The starting design is an 87-residue minibinder that lays its first strand along a strand of its target, a PII-uridylyltransferase/glutamine-synthetase adenylyltransferase domain-containing protein from Halothiobacillaceae. All structures and binding effects here are computed, not measured.

Starting design: MSSLSSDDEWFVIEIDDDDDEFVDFIKELLSSRSARVKRVRIDDGEVTVYEFKNGSSSFYIYIYKKRDKLFILVTTNEDFPLDLLFL

Target: MLYEVDTRLRPDGAGGLLVSSLQGFEQYQKQHAWLWETQALCRARFIAGQNQIAERFATIRRDTLCAPRDPATLKEAVLDMRQKMRAEHGQTGAGETFHLKRGIGGITDIEFMVQYLLLRHAHAHPEIVAFTDNIRQLRALSEAGLLDGELSEQLVTAYQRLRNTSHRRTLNKQSLALPCADFAKERTVVLAAWQQIFEL

Predicted structure:
Amino acid sequence: MLYEVDTRLRPDGAGGLLVSSLQGFEQYQKQHAWLWETQALCRARFIAGQNQIAERFATIRRDTLCAPRDPATLKEAVLDMRQKMRAEHGQTGAGETFHLKRGIGGITDIEFMVQYLLLRHAHAHPEIVAFTDNIRQLRALSEAGLLDGELSEQLVTAYQRLRNTSHRRTLNKQSLALPCADFAKERTVVLAAWQQIFEL
Amino acid sequence: MSSLSSDDEWFVIEIDDDDDEFVDFIKELLSSRSARVKRVRIDDGEVTVYEFKNGSSSFYIYIYKKRDKLFILVTTNEDFPLDLLFL
């Protein structure tokens, strides 16, 4: 049985305005949701607004993330997006340094791996999109049997160190480009995970 | 000047994001899909507002980045009182 009527607000006065705004956002997502918008939705938290919109947003987010996707098409799109981001900021292979966020083995690579696994598996395992932070998402993937538990905790540890360092340097107005050697362990974990998760 | 009525719909999404190029990419895509774009200066920076049609009415997406957070406001109000959210 299709579940249509009970999930929609009925138009009347104020209810009509709520339906129009949320309906417009939902229609935009269905018609225009590109990979990056869906990847961003993995991390999106409702933080303010009317309570009935909060419940509707949660449903729209879950339905969007849990849509069935072809794994090969998804993999290609995620890798292409990451490559486009790298090309725009010129990551060199000769570097003694890497950018904590954008560099190879950095924060963005962890986030892309998590988002790929969520979008690939959420149709069959909707519980994995319950959280919006990367650490809980990594652990949810492990608990669902979709990511090796030891690898998951290694990624959590790397992510925490990279994010904590990035935050501290941003507060001190320092560059996020740091010596590769200072993060050799973290970068090794991230690069190995990248190869394994994307089957490269 | 700006105010909310009981008929206004709005909600705010927060995304942890430290990368300005990601925000710029989002803005480019929203700009290419919106009917109108405007910029609003506030005390802590600039908010970009994108208008989208929803039948005979409009809804608006406001994009604002502060530090390591990206805020996305979705609303039916073209002149949302931003000082209530982004002070």
């Amino acid at each position: 049985m299709l579940y249509e009527v009970d999930t929609r607000l009925r138009p009347d006065g104020a209810g009509g305005l709520l339906v129009s705004s949320l309906q417009g956002f939902e229609q935009y997502q269905k018609q225009h949701a590109w990979l990056w918008e869906t990847q961003a939705l993995c991390r999106a938290r409702f933080i303010a607004g009317q309570n009935q919109i909060a419940e509707r947003f949660a449903t729209i987010r879950r339905d969007t993330l849990c849509a069935p996707r072809d794994p090969a098409t998804l993999k290609e799109a995620v890798l292409d997006m990451r490559q486009k981001m790298r090309a725009e900021h010129g990551q060199t292979g000769a570097g003694e340094t890497f950018h904590l966020k954008r560099g190879i083995g950095g924060i963005t690579d962890i986030e892309f791996m998590v988002q790929y696994l969520l979008l690939r598996h959420a149709h069959a395992h909707p519980e994995i999109v319950a959280f919006t932070d990367n650490i809980r998402q990594l652990r949810a993937l492990s608990e669902a049997g979709l990511l090796d538990g030891e690898l998951s905790e290694q990624l959590v540890t790397a992510y925490q160190r990279l994010r904590n360092t990035s935050h501290r340097r941003t507060l001190n107005k320092q560059s996020l480009a740091l010596p590769c050697a200072d993060f050799a362990k973290e970068r090794t974990v991230v690069l190995a995970a990248w190869q394994q998760i994307f089957e490269l | 000047m700006s105010s909310l009525s009981s008929d206004d719909e709005w909600f705010v999404i927060e995304i942890d994001d430290d990368d300005d190029e990601f925000v710029d990419f989002i803005k480019e895509l929203l700009s290419s899909r919106s009917a109108r774009v405007k910029r609003v200066r506030i005390d802590d920076g600039e908010v970009t507002v994108y208008e989208f049609k929803n039948g005979s009415s409009s809804f608006y997406i406001y994009i604002y980045k502060k530090r390591d957070k990206l805020f996305i406001l979705v609303t039916t109000n073209e002149d949302f009182p931003l000082d209530l959210l982004f002070l």

Binder V12 and E14 form backbone hydrogen bonds with the target strand, V12 with target I47 and A48, and E14 with target R45. Binder F11 and I13 rest on a largely hydrophobic surface that includes target F46, I53 and F57. The acidic loop after the binder's strand meets target R43, K101, R102 and R163, and the binder's first helix covers target W36, A40, M81 and M85. Every change is made in the binder, and target residues are labelled as such.

The first variant carries S56D, at a loop serine with no lasting hold on the target. The change is predicted to be neutral, and the starting design stays. The aspartate finds no partner either, which probably explains the result, although binder D68 now lies against target H167.

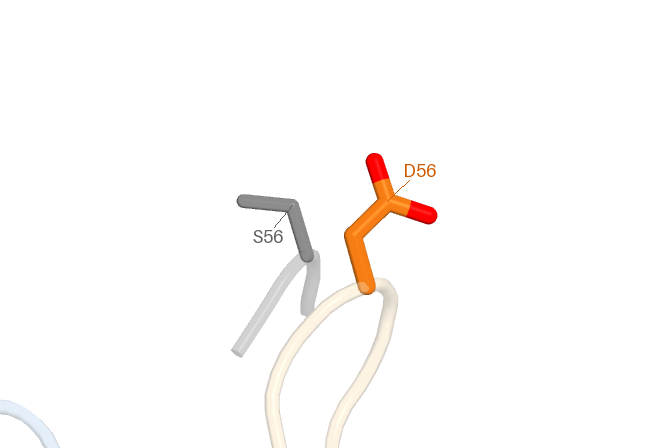
S56D, with the old side chain in gray and the new in orange; target residues, blue in other close-ups, are too distant to be drawn. Only one of the repeated predictions is pictured each time, with dashes for its possible hydrogen bonds; the text goes by what most predictions agree on, which may be fewer bonds.

D18P replaces a loop aspartate that forms salt bridges with target K101 and R163 and a backbone hydrogen bond to the former. Predicted binding is unchanged, and D18 is retained. The proline only grazes target R43 and K101, and the binder shifts. New contacts, such as a backbone hydrogen bond from D17 to target R43, may offset the lost charge pairs.

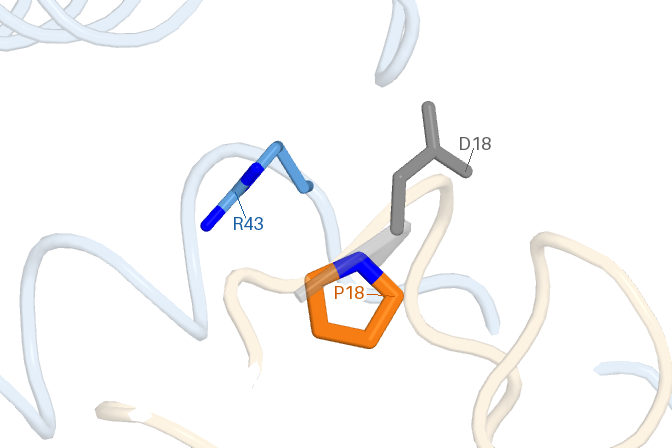
D18P beside target R43, with the old binder superimposed on the new pose.

The next variant combines E9I, L29F and S57I. Loop residue E9 hydrogen-bonds to the backbone of target S21, helix residue L29 lies against target W34 and W36, and S57, in the fourth strand, has no regular partner. Predicted binding is improved, and this becomes the best design so far. In a shifted pose, I9 meets target L9, I57 meets target R8, and F29 has no stable contact. Binder D16 now pairs backbone to backbone with target R43. Longer strand pairing and added nonpolar contact could both help, but no single change can be credited.

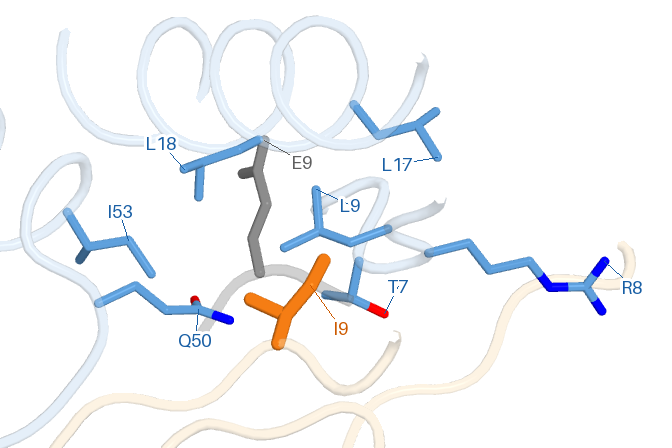
E9I among target T7, R8, L9, L17, L18, Q50 and I53.

E14R, I26D and F59W are tried together. E14 has a salt bridge to target R45 and touches target I47, while I26 in the helix and F59 in the fourth strand have no persistent contacts in the current pose. The set is predicted to be neutral and is not kept. R14 loses the salt bridge but preserves the backbone pairing, D26 reaches target W36, and W59 meets target S21 and F25. Binder D16 takes up a salt bridge with target R45, perhaps compensating for the charge reversal.

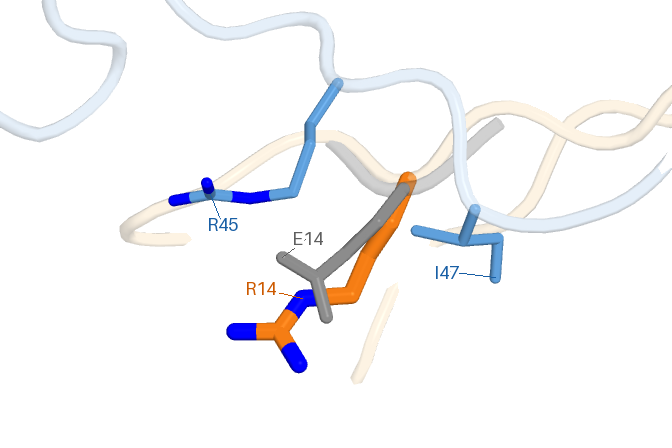
E14R next to target R45 and I47.

I9E restores the original glutamate where isoleucine touches target L9, and T76E alters a loop residue with no settled contact. By the model, this variant is less likely to bind, so it is dropped. The binder moves, placing E9 against target L18 and I53 and E76 against target L17. Both charges end up by hydrophobic side chains, where shedding water is probably costly; either could be responsible.

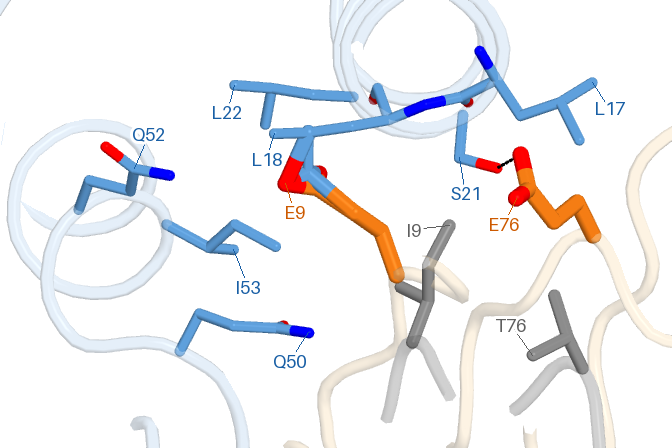
I9E and T76E, with target residues including L17, L18, S21 and I53.

V12D comes paired with N54R. V12 sits in the middle of the paired strand, against target I47 and A48, whereas N54 in the third strand has no consistent partner. Predicted binding is sharply reduced, and the pair is discarded. The model cannot place this binder reliably, so there are no new contacts to read. A plausible cause is that aspartate, charged and poorly suited to strands, disrupts the central pairing, though N54R may contribute.

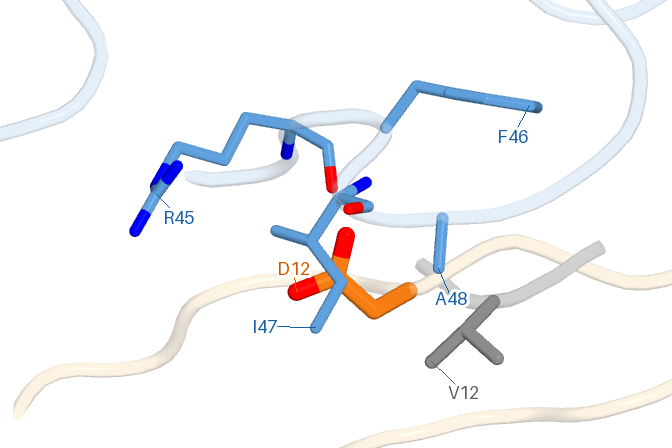
V12D overlaid on the earlier design's pose, with target R45, F46, I47 and A48.

I9A, alone, trims the loop isoleucine that touches target L9. The change is predicted to be deleterious, and I9 stays. Alanine settles by target A14 and L18 as the binder shifts, and D16 loses its backbone pairing with target R43. This suggests that a larger hydrophobic side chain at position 9 helps seat the whole strand.

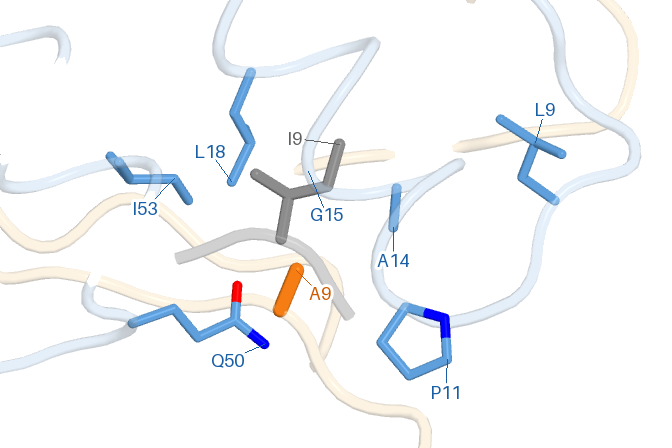
I9A, with target residues including L9, A14, L18 and I53.

E21Y changes a helix glutamate that hydrogen-bonds to target H89 but also lies near the negative charge of target E88. The model finds this variant more likely to bind, making it the best design so far. Tyrosine rests on target M85 in an adjusted pose, while D17 gives up its salt bridge to target R43. The gain probably comes from removing a repulsion and offering methionine an aromatic ring, a partner it often favors.

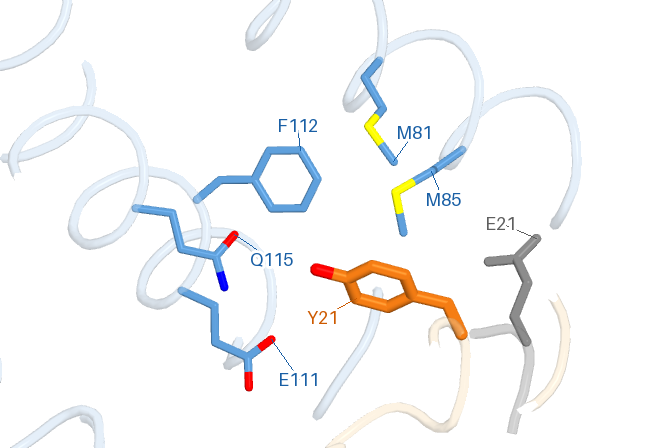
E21Y with target M81, M85, E111, F112 and Q115, the old binder superimposed on the new pose.

F29Y adds a hydroxyl to a helix phenylalanine that makes no sustained contact. Predicted binding is unchanged, so F29 remains. The tyrosine does reach target W36, but that contact apparently adds little.

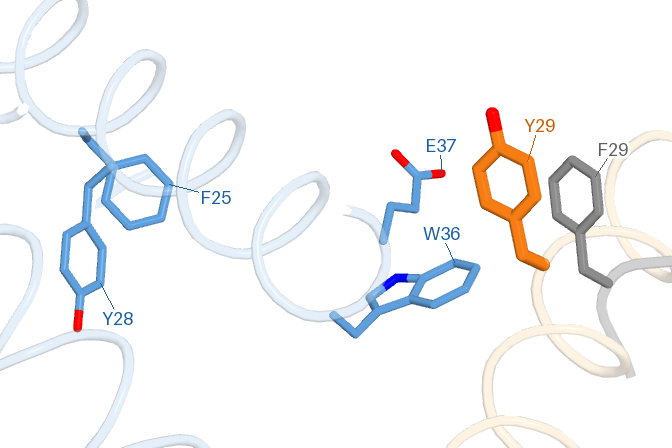
F29Y near target F25, Y28, W36 and E37.

D16L and F22I are made together. D16 ends the first strand, lying against target R43 and pairing with its backbone, and F22 in the helix touches target A40. The pair is predicted to be beneficial and is carried forward in the best design so far. L16 keeps both interactions with target R43 and extends to target T132 and D133, while I22 still touches target A40. Leucine's wider contact and greater ease in a strand offer one explanation, but the smaller side chain at position 22 may matter too.

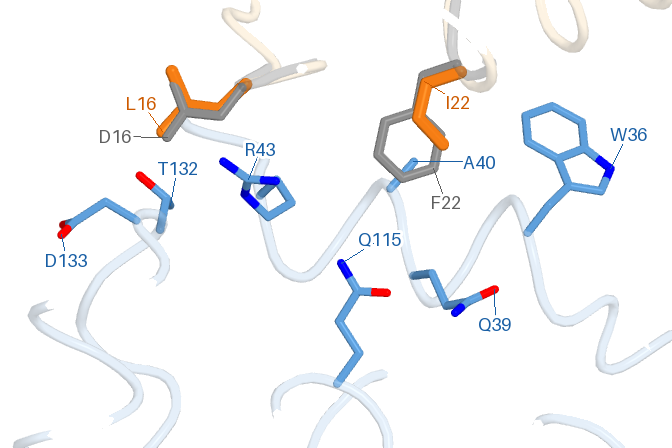
D16L and F22I, with target residues including W36, A40, R43, T132 and D133.

V12L lengthens the strand valine lying on target I47 and A48, and T75V alters a fifth-strand residue with no regular target partner. Predicted binding is reduced, and neither is adopted. L12 holds the backbone bonds but no longer packs against target A48, and the shifted binder loses the contacts that N54 and F59 had been making with target L17. Leucine may fit less neatly than valine, although an effect of T75V cannot be excluded.

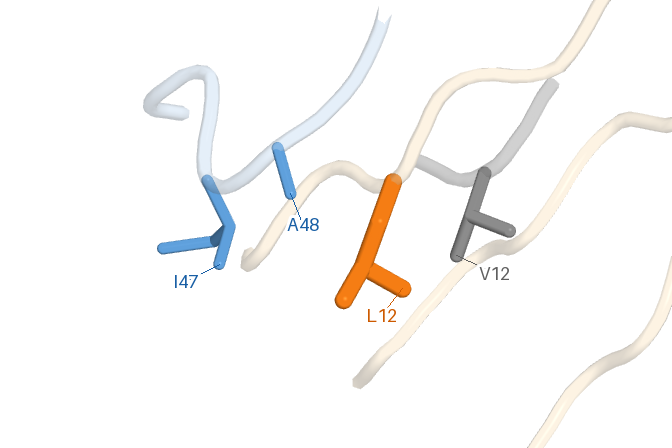
V12L against target I47 and A48.

V12A and E14H both fall in the paired strand, where V12 covers target I47 and A48 and E14 forms its salt bridge with target R45. This variant is less likely to bind, by the model, and is set aside. The backbone pairing survives, but A12 loses the packing on target A48 and H14 lacks the salt bridge. N54 and F59 also leave target L17. The side chains here seem to matter beyond the backbone bonds, though their shares cannot be separated.

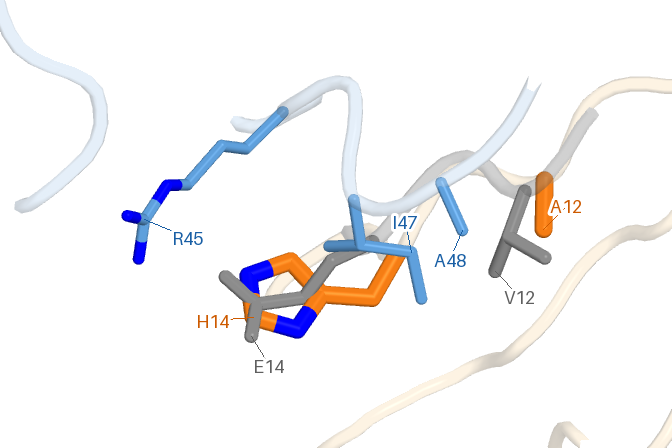
E14H and V12A alongside target R45, I47 and A48.

F11M swaps the strand phenylalanine that rests on target F46 and I53 for a flexible side chain. The swap is predicted to be deleterious, so F11 is kept. Methionine touches the same two residues, yet the neighboring W10 moves from target A48 and G49 to target L17 and L18. W10 also gains backbone pairing with target Q50 as D8 loses its bond there. The rigid ring probably holds this end of the strand in a more favorable position.

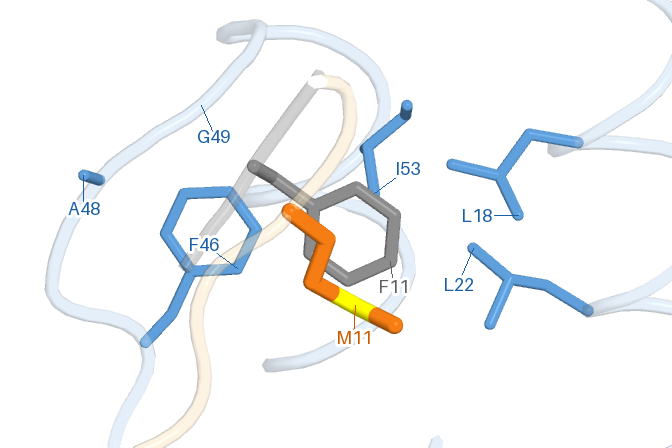
F11M among target L18, L22, F46, A48, G49 and I53.

Another variant joins V12L, D18P and T76D. V12 lies on target I47 and A48, and T76 just brushes target A14. D18, though close to the like charge of target E111, now has a salt bridge to target R43 and hydrogen bonds to target K101 and Y159. Predicted binding is greatly reduced, and the variant is rejected. L12 retains valine's contacts, but P18 hardly reaches target R43 and D76 has no partner. W10 slips off target A48 and G49, D8 loses target Q50, and D17 approaches target E111. Losing the D18 network may contribute, but D18P was neutral in the starting design, so any cost would depend on the surrounding sequence.

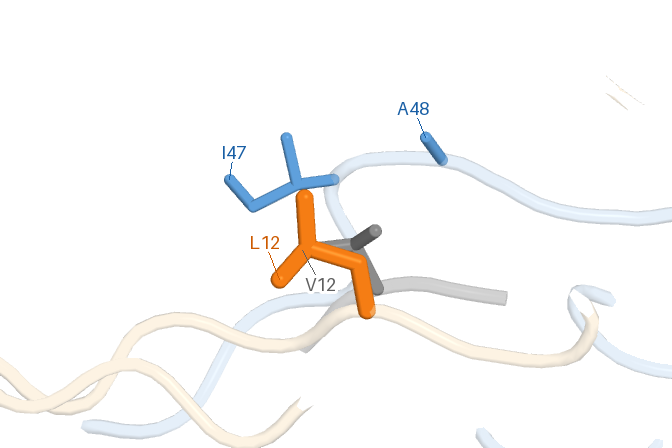
V12L, from the variant with D18P and T76D, beside target I47 and A48.

D19S is combined with F25K. Loop residue D19 touches target K101 and hydrogen-bonds to target R102 and T108, close to the acidic target E111; binder F25 spans target W36 and M81. Together they are predicted to be neutral and are not taken forward. S19 replaces the repulsion with a hydrogen bond to target E111, and D18 gains a salt bridge to target R163, but K25 touches only target W36. Gains in the loop may cancel a loss in the helix.

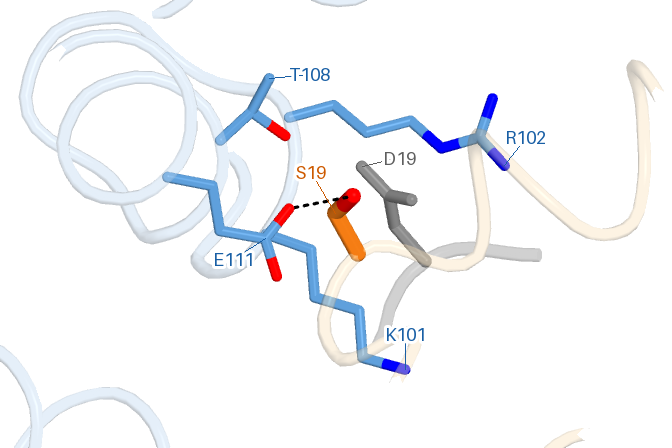
D19S with target K101, R102, T108 and E111.

S56D is tried again on the best design so far, where the loop serine still lacks a stable contact. The model rates it about as likely to bind, and S56 stays. The aspartate engages nothing on the target, as expected for a position outside the interface.

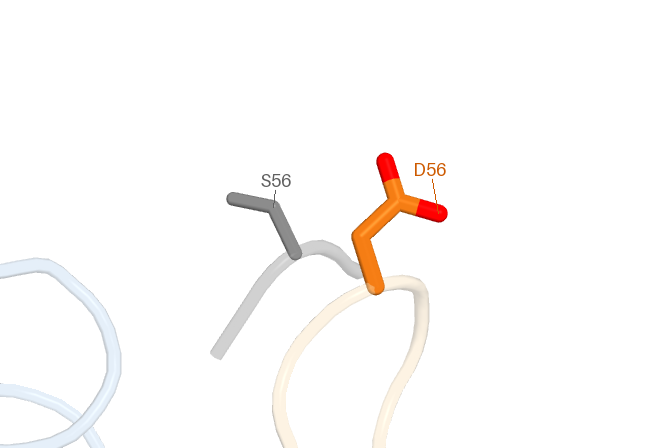
S56D, with no target residue near enough to draw.

I57L moves the branch point of a fourth-strand side chain that now lies against target G13, A14 and L17. Predicted binding is unchanged, and I57 is retained. Leucine makes no lasting contact, and N54 and F59 also let go of target L17. This patch therefore seems to contribute little, and its loss is unlikely by itself to explain the earlier setbacks.

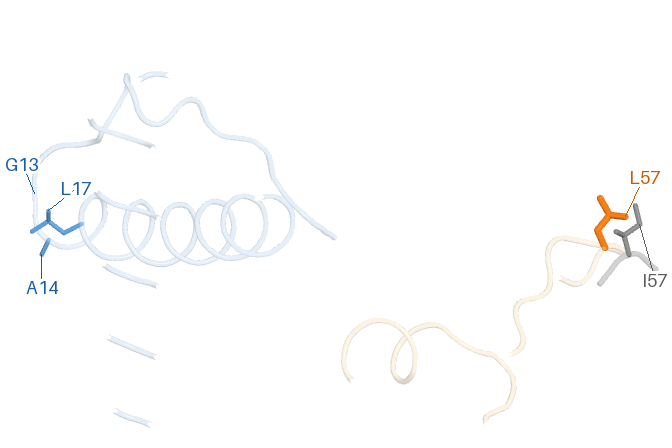
I57L near target G13, A14 and L17.

V12L is paired with F25Q, changing the valine on target I47 and A48 and the phenylalanine on target W36 and M81. The combination is predicted to be neutral and is not adopted. L12 keeps the backbone bonds but packs only against target I47, and Q25 touches only target W36. The contacts do not explain why this fares better than V12L with T75V, but leucine is evidently tolerated in some settings.

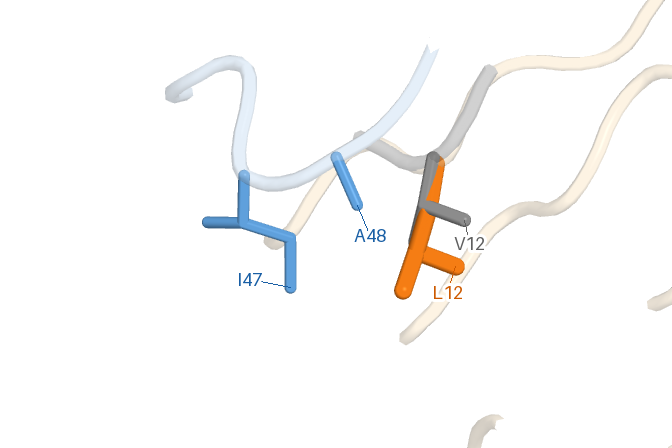
V12L, from the variant with F25Q, beside target I47 and A48.

The best design overall carries E9I, D16L, E21Y, F22I, L29F and S57I. Its predicted binding is greatly improved over the start, and its interface is modelled with confidence.

Final design: MSSLSSDDIWFVIEILDDDDYIVDFIKEFLSSRSARVKRVRIDDGEVTVYEFKNGSISFYIYIYKKRDKLFILVTTNEDFPLDLLFL

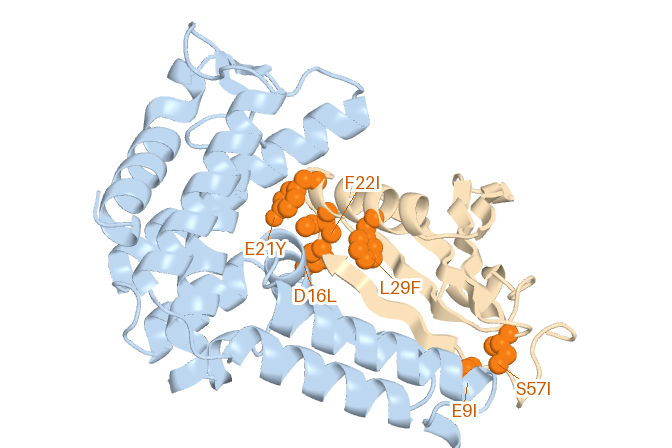
The whole final complex, with the target in pale blue, the binder in pale orange and side chains that differ from the start as orange spheres.

Against this target, the predictions favor a binder strand that pairs through positions 12, 14 and 16 with the target backbone from R43 to A48. Position 11 does better with phenylalanine than methionine on target F46 and I53. Position 9, which ends up by target G15 and L18, does better with a bulky hydrophobic isoleucine than with alanine. Valine is the safest choice at position 12, although its alternatives were only tested alongside other changes. Glutamate at 14 complements target R45, but its salt bridge may be replaceable by one from a nearby acid.

Farther along, the predictions favor tyrosine over glutamate at position 21, facing target M81, M85 and F112, and they favor aliphatic L16 and I22 as a pair. The loop at 18 and 19 supplies polar contacts around target R43, K101 and T108. Positions 25, 29, 56 and 57 appear more forgiving. The things to avoid, by the model, are charge in the middle of the paired strand or beside target L17, L18 and I53, smaller or more flexible side chains at 9 and 11, and combinations that disturb the strand's center and the following loop at once.